# Nanobody swaps against a Halobacillus DUF1878 family protein

Target, a DUF1878 family protein from Halobacillus: MEREDSYKDLHFQVHLLLNVKEMKHYPFTQMVIKHGLTEAEYLETIRLFEELEHTYEQDQEDGLIDHSPLLIHFAGMLCYKMPVEATIMAMYEENIHPSLTDRLLKLIRI

Starting nanobody (both chains are numbered sequentially): QVQLQESGGGLVQAGGSLRLSCAASERFLGGILDGWFRQGPGKEREFAAAIDVDGGSTYYADSVKGRFTISRDNDKNTVYLQMNSLKPDDTAVYYCAALNIQRLQDSGGVEITFYWGQGTQVTVSS

Modelled complex:
Amino acid sequence: MEREDSYKDLHFQVHLLLNVKEMKHYPFTQMVIKHGLTEAEYLETIRLFEELEHTYEQDQEDGLIDHSPLLIHFAGMLCYKMPVEATIMAMYEENIHPSLTDRLLKLIRI
Amino acid sequence: QVQLQESGGGLVQAGGSLRLSCAASERFLGGILDGWFRQGPGKEREFAAAIDVDGGSTYYADSVKGRFTISRDNDKNTVYLQMNSLKPDDTAVYYCAALNIQRLQDSGGVEITFYWGQGTQVTVSS
Repeated sequence: MEREDSYKDLHFQVHLLLNVKEMKHYPFTQMVIKHGLTEAEYLETIRLFEELEHTYEQDQEDGLIDHSPLLIHFAGMLCYKMPVEATIMAMYEENIHPSLTDRLLKLIRI
Repeated sequence: QVQLQESGGGLVQAGGSLRLSCAASERFLGGILDGWFRQGPGKEREFAAAIDVDGGSTYYADSVKGRFTISRDNDKNTVYLQMNSLKPDDTAVYYCAALNIQRLQDSGGVEITFYWGQGTQVTVSS
């Protein structure tokens, strides 16, 4: 039996734990696990969110009204494993960067 | 299905100018934004510029503001990136991209599609 089989059992056990009632409040975290993001991909995703939140805050301080470029920047830089709309919805439900997330939701609902 | 094709890349000396083009295979009737991204040697891909569907609004990363100008010609289904005052740090593969958002009438939801070009190399020598 190869080492990969024992890691598959651990992966299954982690996923079993994530299906407990309390995890329904963490849809973004579940998405990261279910889509199999590596730690590097996860950290890159977190950095993207932080960069865009900073950009959004700066744009608001500068008086910009049109925030459409946040959406193309988000969509173009988001990890390929993460669908754009589903990720924004998951961020919203998990309350991740809520100011940025609310803006992104409004941009996709036009 | 929409296909994007960049052109206009090449070798240019620092301080020079270059104009990139991104031609779409079909009219961008559903496109909301078009943009340019770039990836330099040993670097992660980064956002450079975007323009909305009617060409009225343009957006730039801080690293290119004042030097790059994005524009579009809807009759030709083409987006341009005029790059002036080029620096060695601008060396990268430049990718055009298009974001399409389609409203689903039956459910009130949306469908988001993101298209990438193949990339064109820009090399800025000192």

All structures and binding effects described here are computed predictions, not measurements.

## The surface around target I72

The first design makes the swap F114->Y in the binder's CDR3, where the phenylalanine lies against target I72, A75 and G76. This is predicted to weaken binding. The complex cannot be modelled reliably, but the added hydroxyl may be a poor match for this nonpolar patch.

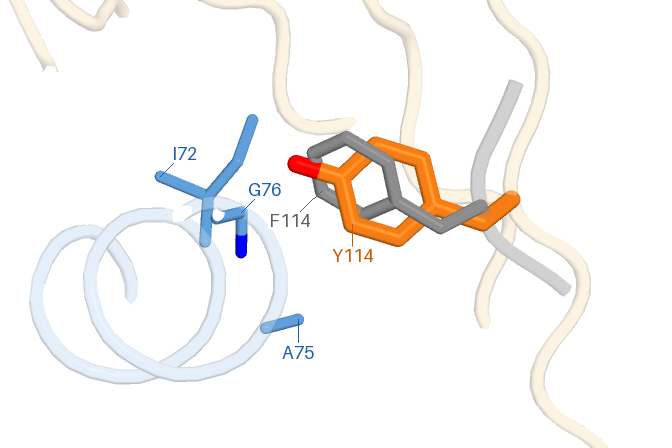
F114->Y beside target I72, A75 and G76, with the old side chain gray, the new one orange and the target's residues blue. Throughout, dashed lines are the polar contacts of just the one model drawn; only those that persist from model to model count as bonds in the text.

With the starting sequence still the baseline, G35->I replaces a CDR1 glycine that grazes target I72. Affinity is expected to fall. The binder's placement becomes uncertain, perhaps because there is no room for a branched side chain.

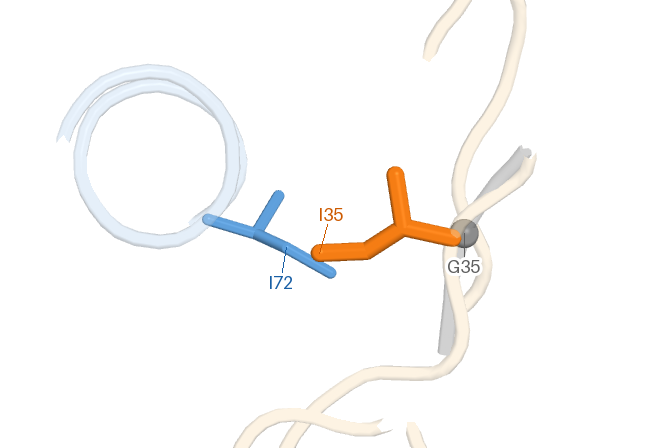
G35->I near target I72, with the variant overlaid on the baseline's pose.

## The CDRs along target D66 to G76

In CDR2, Y59->F alters a tyrosine that hydrogen-bonds to target D66 and rests against D66 and P69. The swap is expected to hurt. No dependable binding mode emerges; removing the hydroxyl may cost a polar anchor.

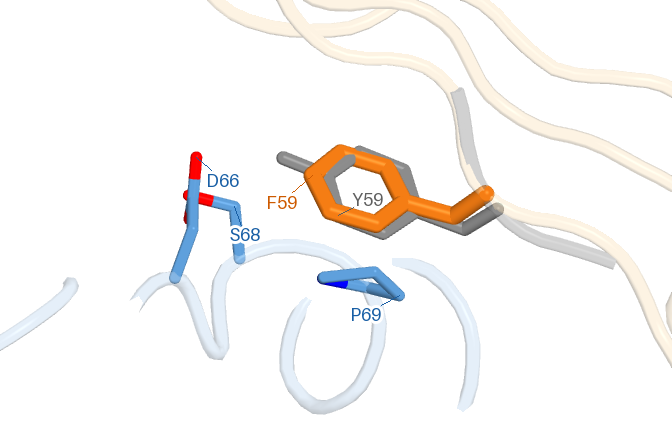
Y59->F with target D66, S68 and P69.

The next design combines L99->H, I101->V and F114->I in CDR3. The original residues cover target L71 and I72, I108, and the I72/A75/G76 patch, respectively. Predicted binding weakens, and the pose is unresolved. Histidine may be too polar for L71 and I72, though no swap is isolated.

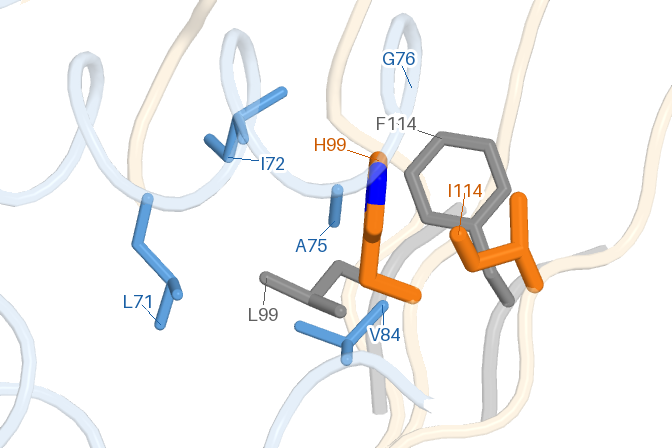
F114->I and L99->H with target L71, I72, A75, G76 and V84.

The same positions, with the same hydrophobic contacts, then receive L99->Y, I101->V and F114->D. This too is expected to reduce affinity, and the placement is again unreliable. Burying aspartate against a nonpolar surface is a plausible contributor.

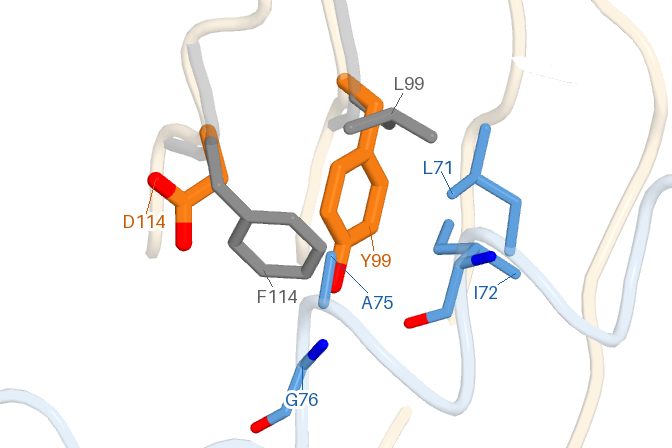
F114->D and L99->Y near target L71, I72, A75 and G76, with the variant overlaid on the baseline's pose.

Another design joins G35->S, at the edge of target I72, with two CDR2 swaps: S57->D, where serine brushes target D66, and Y59->F, where tyrosine hydrogen-bonds to it. The combination is predicted to weaken binding. No trustworthy pose results, but the swaps could confront D66 with a like charge while removing its partner.

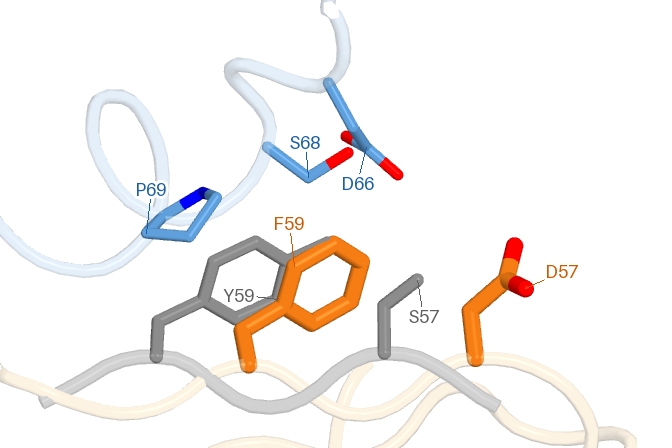
Y59->F and S57->D with target D66, S68 and P69.

L33->F in CDR1 and L99->I in CDR3 reshape leucines that share target I72, the former also touching S68 and the latter L71. The pair is expected to hurt. The modelled complex is too uncertain to show why, though both residues stay hydrophobic, which points toward shape. The baseline is still the starting sequence.

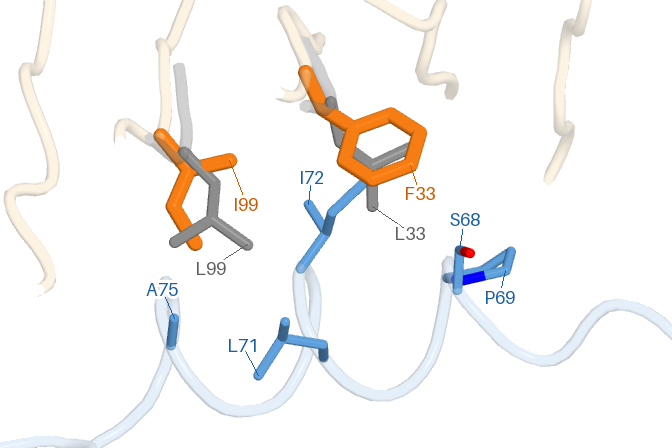
L33->F and L99->I with target S68, P69, L71, I72 and A75.

L33->I is then paired with D52->N in CDR2. The leucine contacts target S68 and I72, while the aspartate sits close to the like-charged target D66. This design is predicted to strengthen binding and becomes the baseline. Binder I33 additionally reaches target L71, and N52 hydrogen-bonds to D66. Elsewhere, binder S57 settles against D66, Y59 hydrogen-bonds to target T55, and I101 leaves target I108. Trading repulsion for a hydrogen bond is a likely benefit, although the swaps are not tested separately.

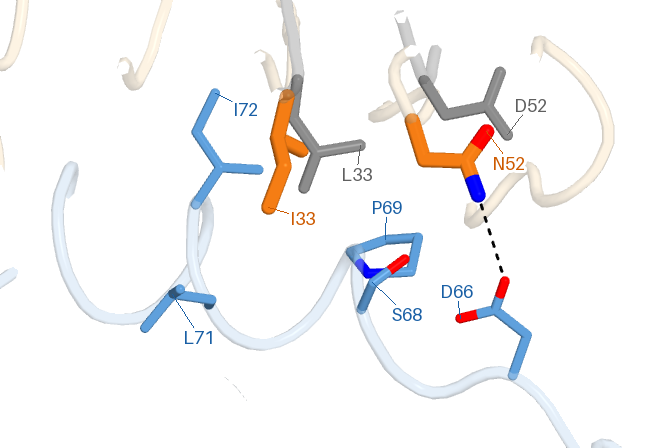
L33->I and D52->N with target D66, S68, P69, L71 and I72.

## Binder position 59 and the CDR3 contacts

Binder Y59 now lies across target T55, D59, P69, L70 and H73. The next design makes Y59->R together with A97->S and L99->K in CDR3, where the alanine skims target I72 and the leucine covers L71 and I72. Affinity is expected to drop. R59 forms a salt bridge with target D59, but K99 keeps only a glancing contact, S97 has no steady one, and binder I33 loses target S68 and I72. The salt bridge and a few contacts gained nearby probably cannot repay the lost hydrophobic packing.

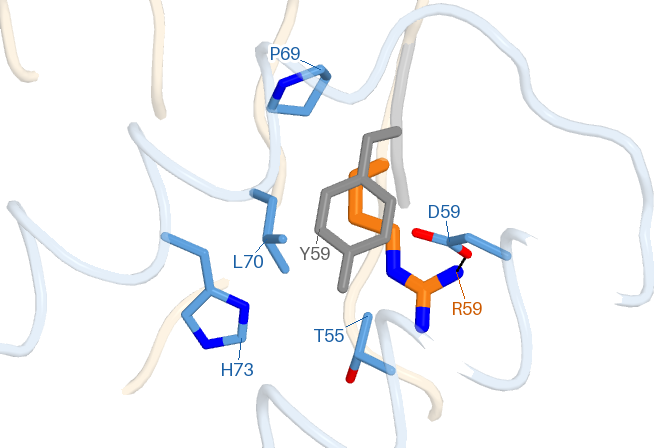
Y59->R with target T55, D59, P69, L70 and H73.

From the same baseline, Y59->L and L99->K are combined with I33->V, shortening the residue that spans target S68, L71 and I72. Binding is predicted to weaken greatly, and no credible pose is found. Position 59 can no longer hydrogen-bond through its side chain, and both other swaps plausibly thin the nonpolar cover over L71 and I72.

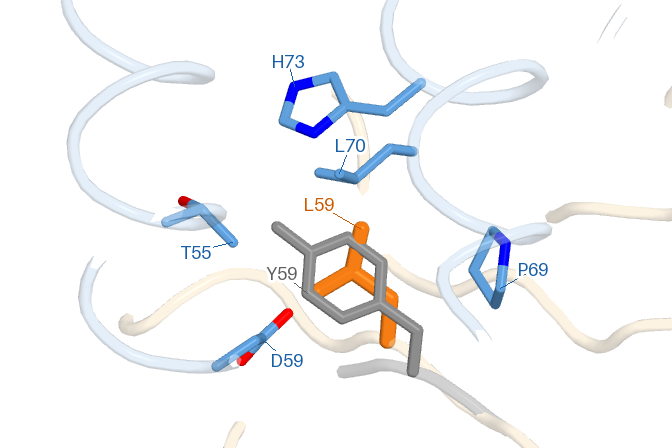
Y59->L with target T55, D59, P69, L70 and H73.

Y59->N alone replaces the broad ring and its hydrogen bond to target T55. It is expected to enhance affinity substantially and joins the baseline. N59 hydrogen-bonds to target D59 and stays against P69. Framework residues F37 and F47 gain contact with target I72 and M77, respectively, and binder N52 fits closer to D66, although binder S57 loses a hydrogen bond to D66 and binder E44 loses its salt bridge with target R47. A small polar side chain may let the surrounding surfaces seat better.

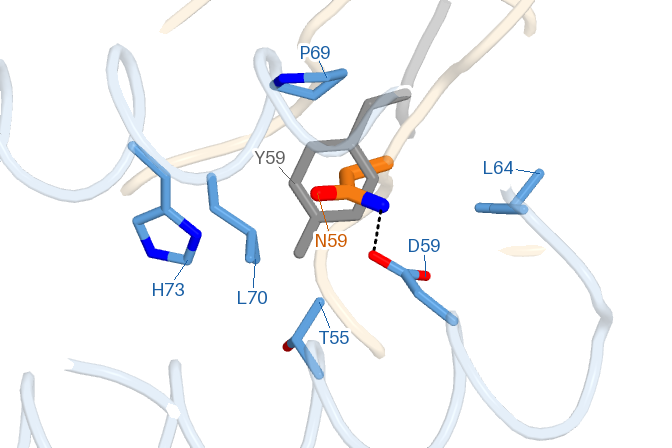
Y59->N with target T55, D59, L64, P69, L70 and H73.

## The region facing target D66 and P69

D34->E lengthens a CDR1 residue at the fringe of target I72, and A50->P changes a CDR2 residue resting on target P69. Together they are expected to hurt badly. Both positions keep their contacts, but binder N52 loses P69, S57 loses its hydrogen bond to the D66 backbone, and F47 shifts from target M77 to I72. Proline may distort the strand leading into CDR2, although the glutamate could also contribute.

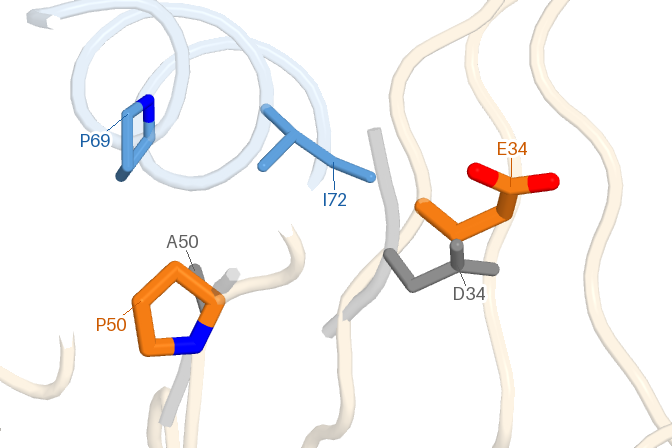
A50->P and D34->E with target P69 and I72.

N52->T replaces the asparagine that hydrogen-bonds to target D66 and lies against D66 and P69. The swap is predicted to weaken binding. T52 retains only P69, and binder D54 ends up near the like-charged D66. Threonine seems too short to keep the hydrogen bond.

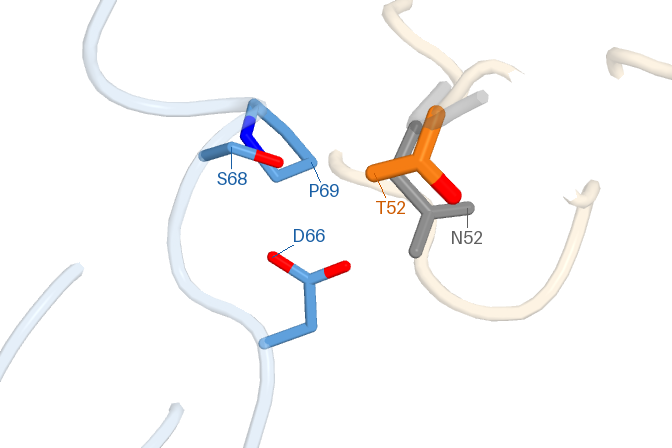
N52->T with target D66, S68 and P69.

N52->H puts a ring in place of the same D66 partner. A large reduction in affinity is expected. H52 only grazes target D66 and S68, suggesting that the site needs the amide's size and geometry, not just polarity. The baseline keeps N52.

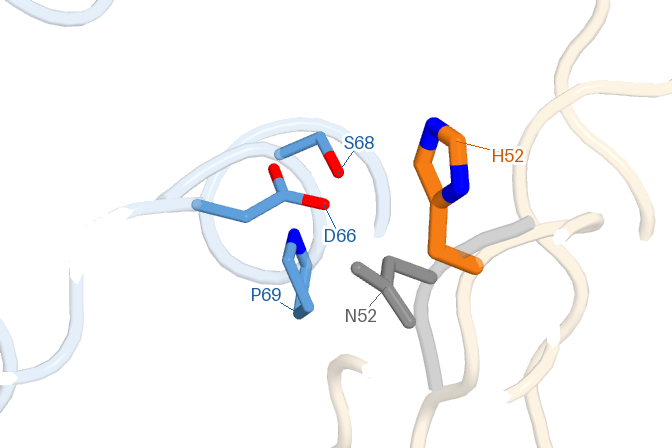
N52->H with target D66, S68 and P69.

## The patches at target I72 and D59

The next design makes N59->S, A98->I and F114->M. Binder N59 hydrogen-bonds to target D59 and touches P69, A98 in CDR3 brushes I72, and F114 covers I72, A75 and G76. Predicted binding is essentially unchanged, so the baseline stays. S59 keeps only P69, I98 remains peripheral, and M114 holds I72 and A75, while binder N52 loosens against D66 and P69. The lost hydrogen bond is either dispensable or offset by the other swaps.

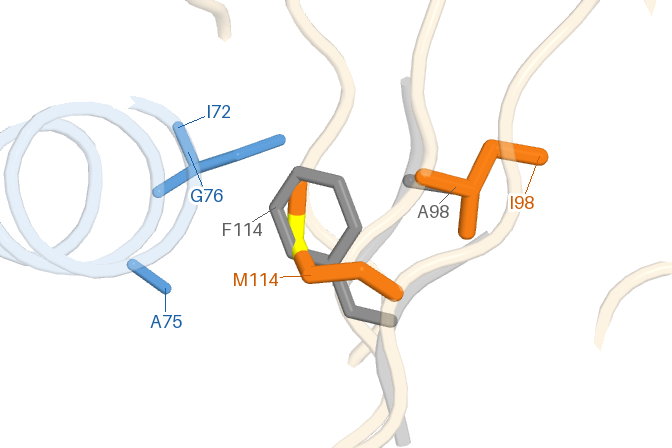
F114->M and A98->I with target I72, A75 and G76.

F114->I, at that same patch, is then combined with I32->A and D34->V in CDR1. I32 has no lasting target contact in the baseline, and D34 lightly touches target I72. This design is expected to help and is carried forward. I114 holds I72 and A75, the CDR1 contacts are unchanged, and binder I112 gains target V84. Removing a charge beside I72 or refitting CDR3 could be responsible, but no swap can be credited alone. F114->I also appeared in an earlier design predicted to bind more weakly, so context matters.

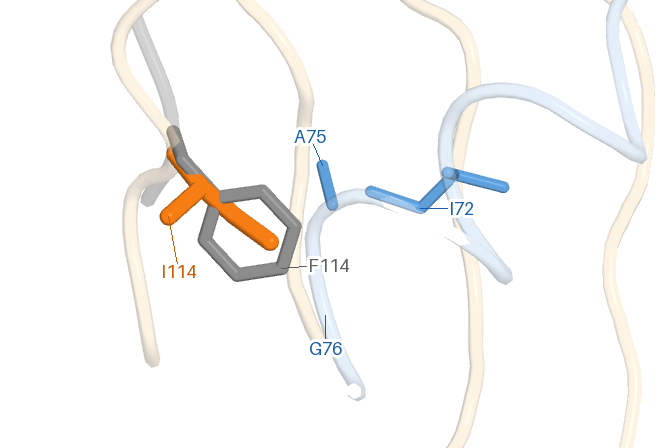
F114->I with target I72, A75 and G76.

I51->G removes a CDR2 side chain marginally in contact with target P69, and N59->T replaces the hydrogen-bond partner of target D59. Binding is predicted to weaken. T59 keeps P69 without the hydrogen bond, and binder N52 loses its packing against D66 and P69. Serine at 59 came with the same losses in a design with no net change, so a CDR2 loosened by glycine may share the cost.

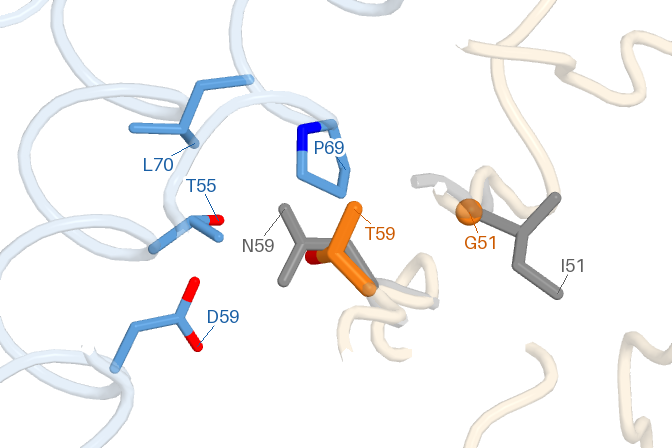
N59->T and I51->G with target T55, D59, P69 and L70.

## The complete interface

The best design carries I32->A, L33->I, D34->V, D52->N, Y59->N and F114->I. Its interface is confidently modelled, and it is predicted to bind far more strongly than the starting nanobody.

Final sequence: QVQLQESGGGLVQAGGSLRLSCAASERFLGGAIVGWFRQGPGKEREFAAAINVDGGSTNYADSVKGRFTISRDNDKNTVYLQMNSLKPDDTAVYYCAALNIQRLQDSGGVEITIYWGQGTQVTVSS

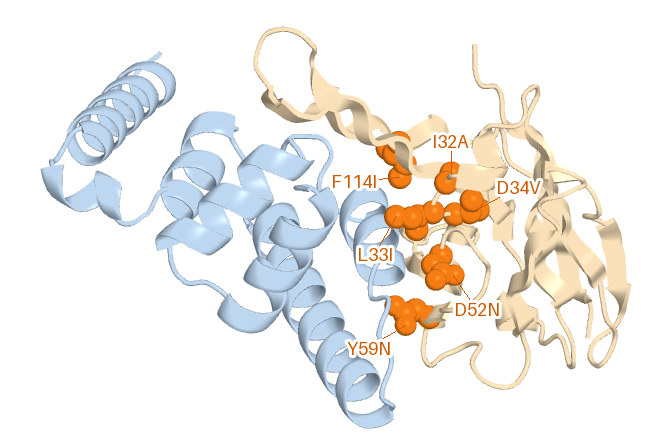
The final complex, with the target pale blue, the binder pale orange and the side chains that differ from the start as orange spheres.

The predictions favor nonpolar cover for the target helix around I72. Binder I33, L99 and I114 supply it with aliphatic side chains, while framework F37, F47 and W116 extend it over target H73, G76 and M77. Binder I112 adds a hydrophobic contact with target V84 and I108.

At the acidic edge, the predictions favor small, neutral hydrogen-bond donors: binder N52 for target D66, S57 for the D66 backbone, and N59 for target D59, all resting against target P69. The two asparagines have the clearest support from single swaps.

The predictions argue against acidic residues facing target D66, threonine or histidine at binder 52, large side chains at 35 and 59, and tyrosine at 114. Charge at 99 or 114, proline at 50 and glycine at 51 also look unfavorable, though each was tried only alongside other swaps.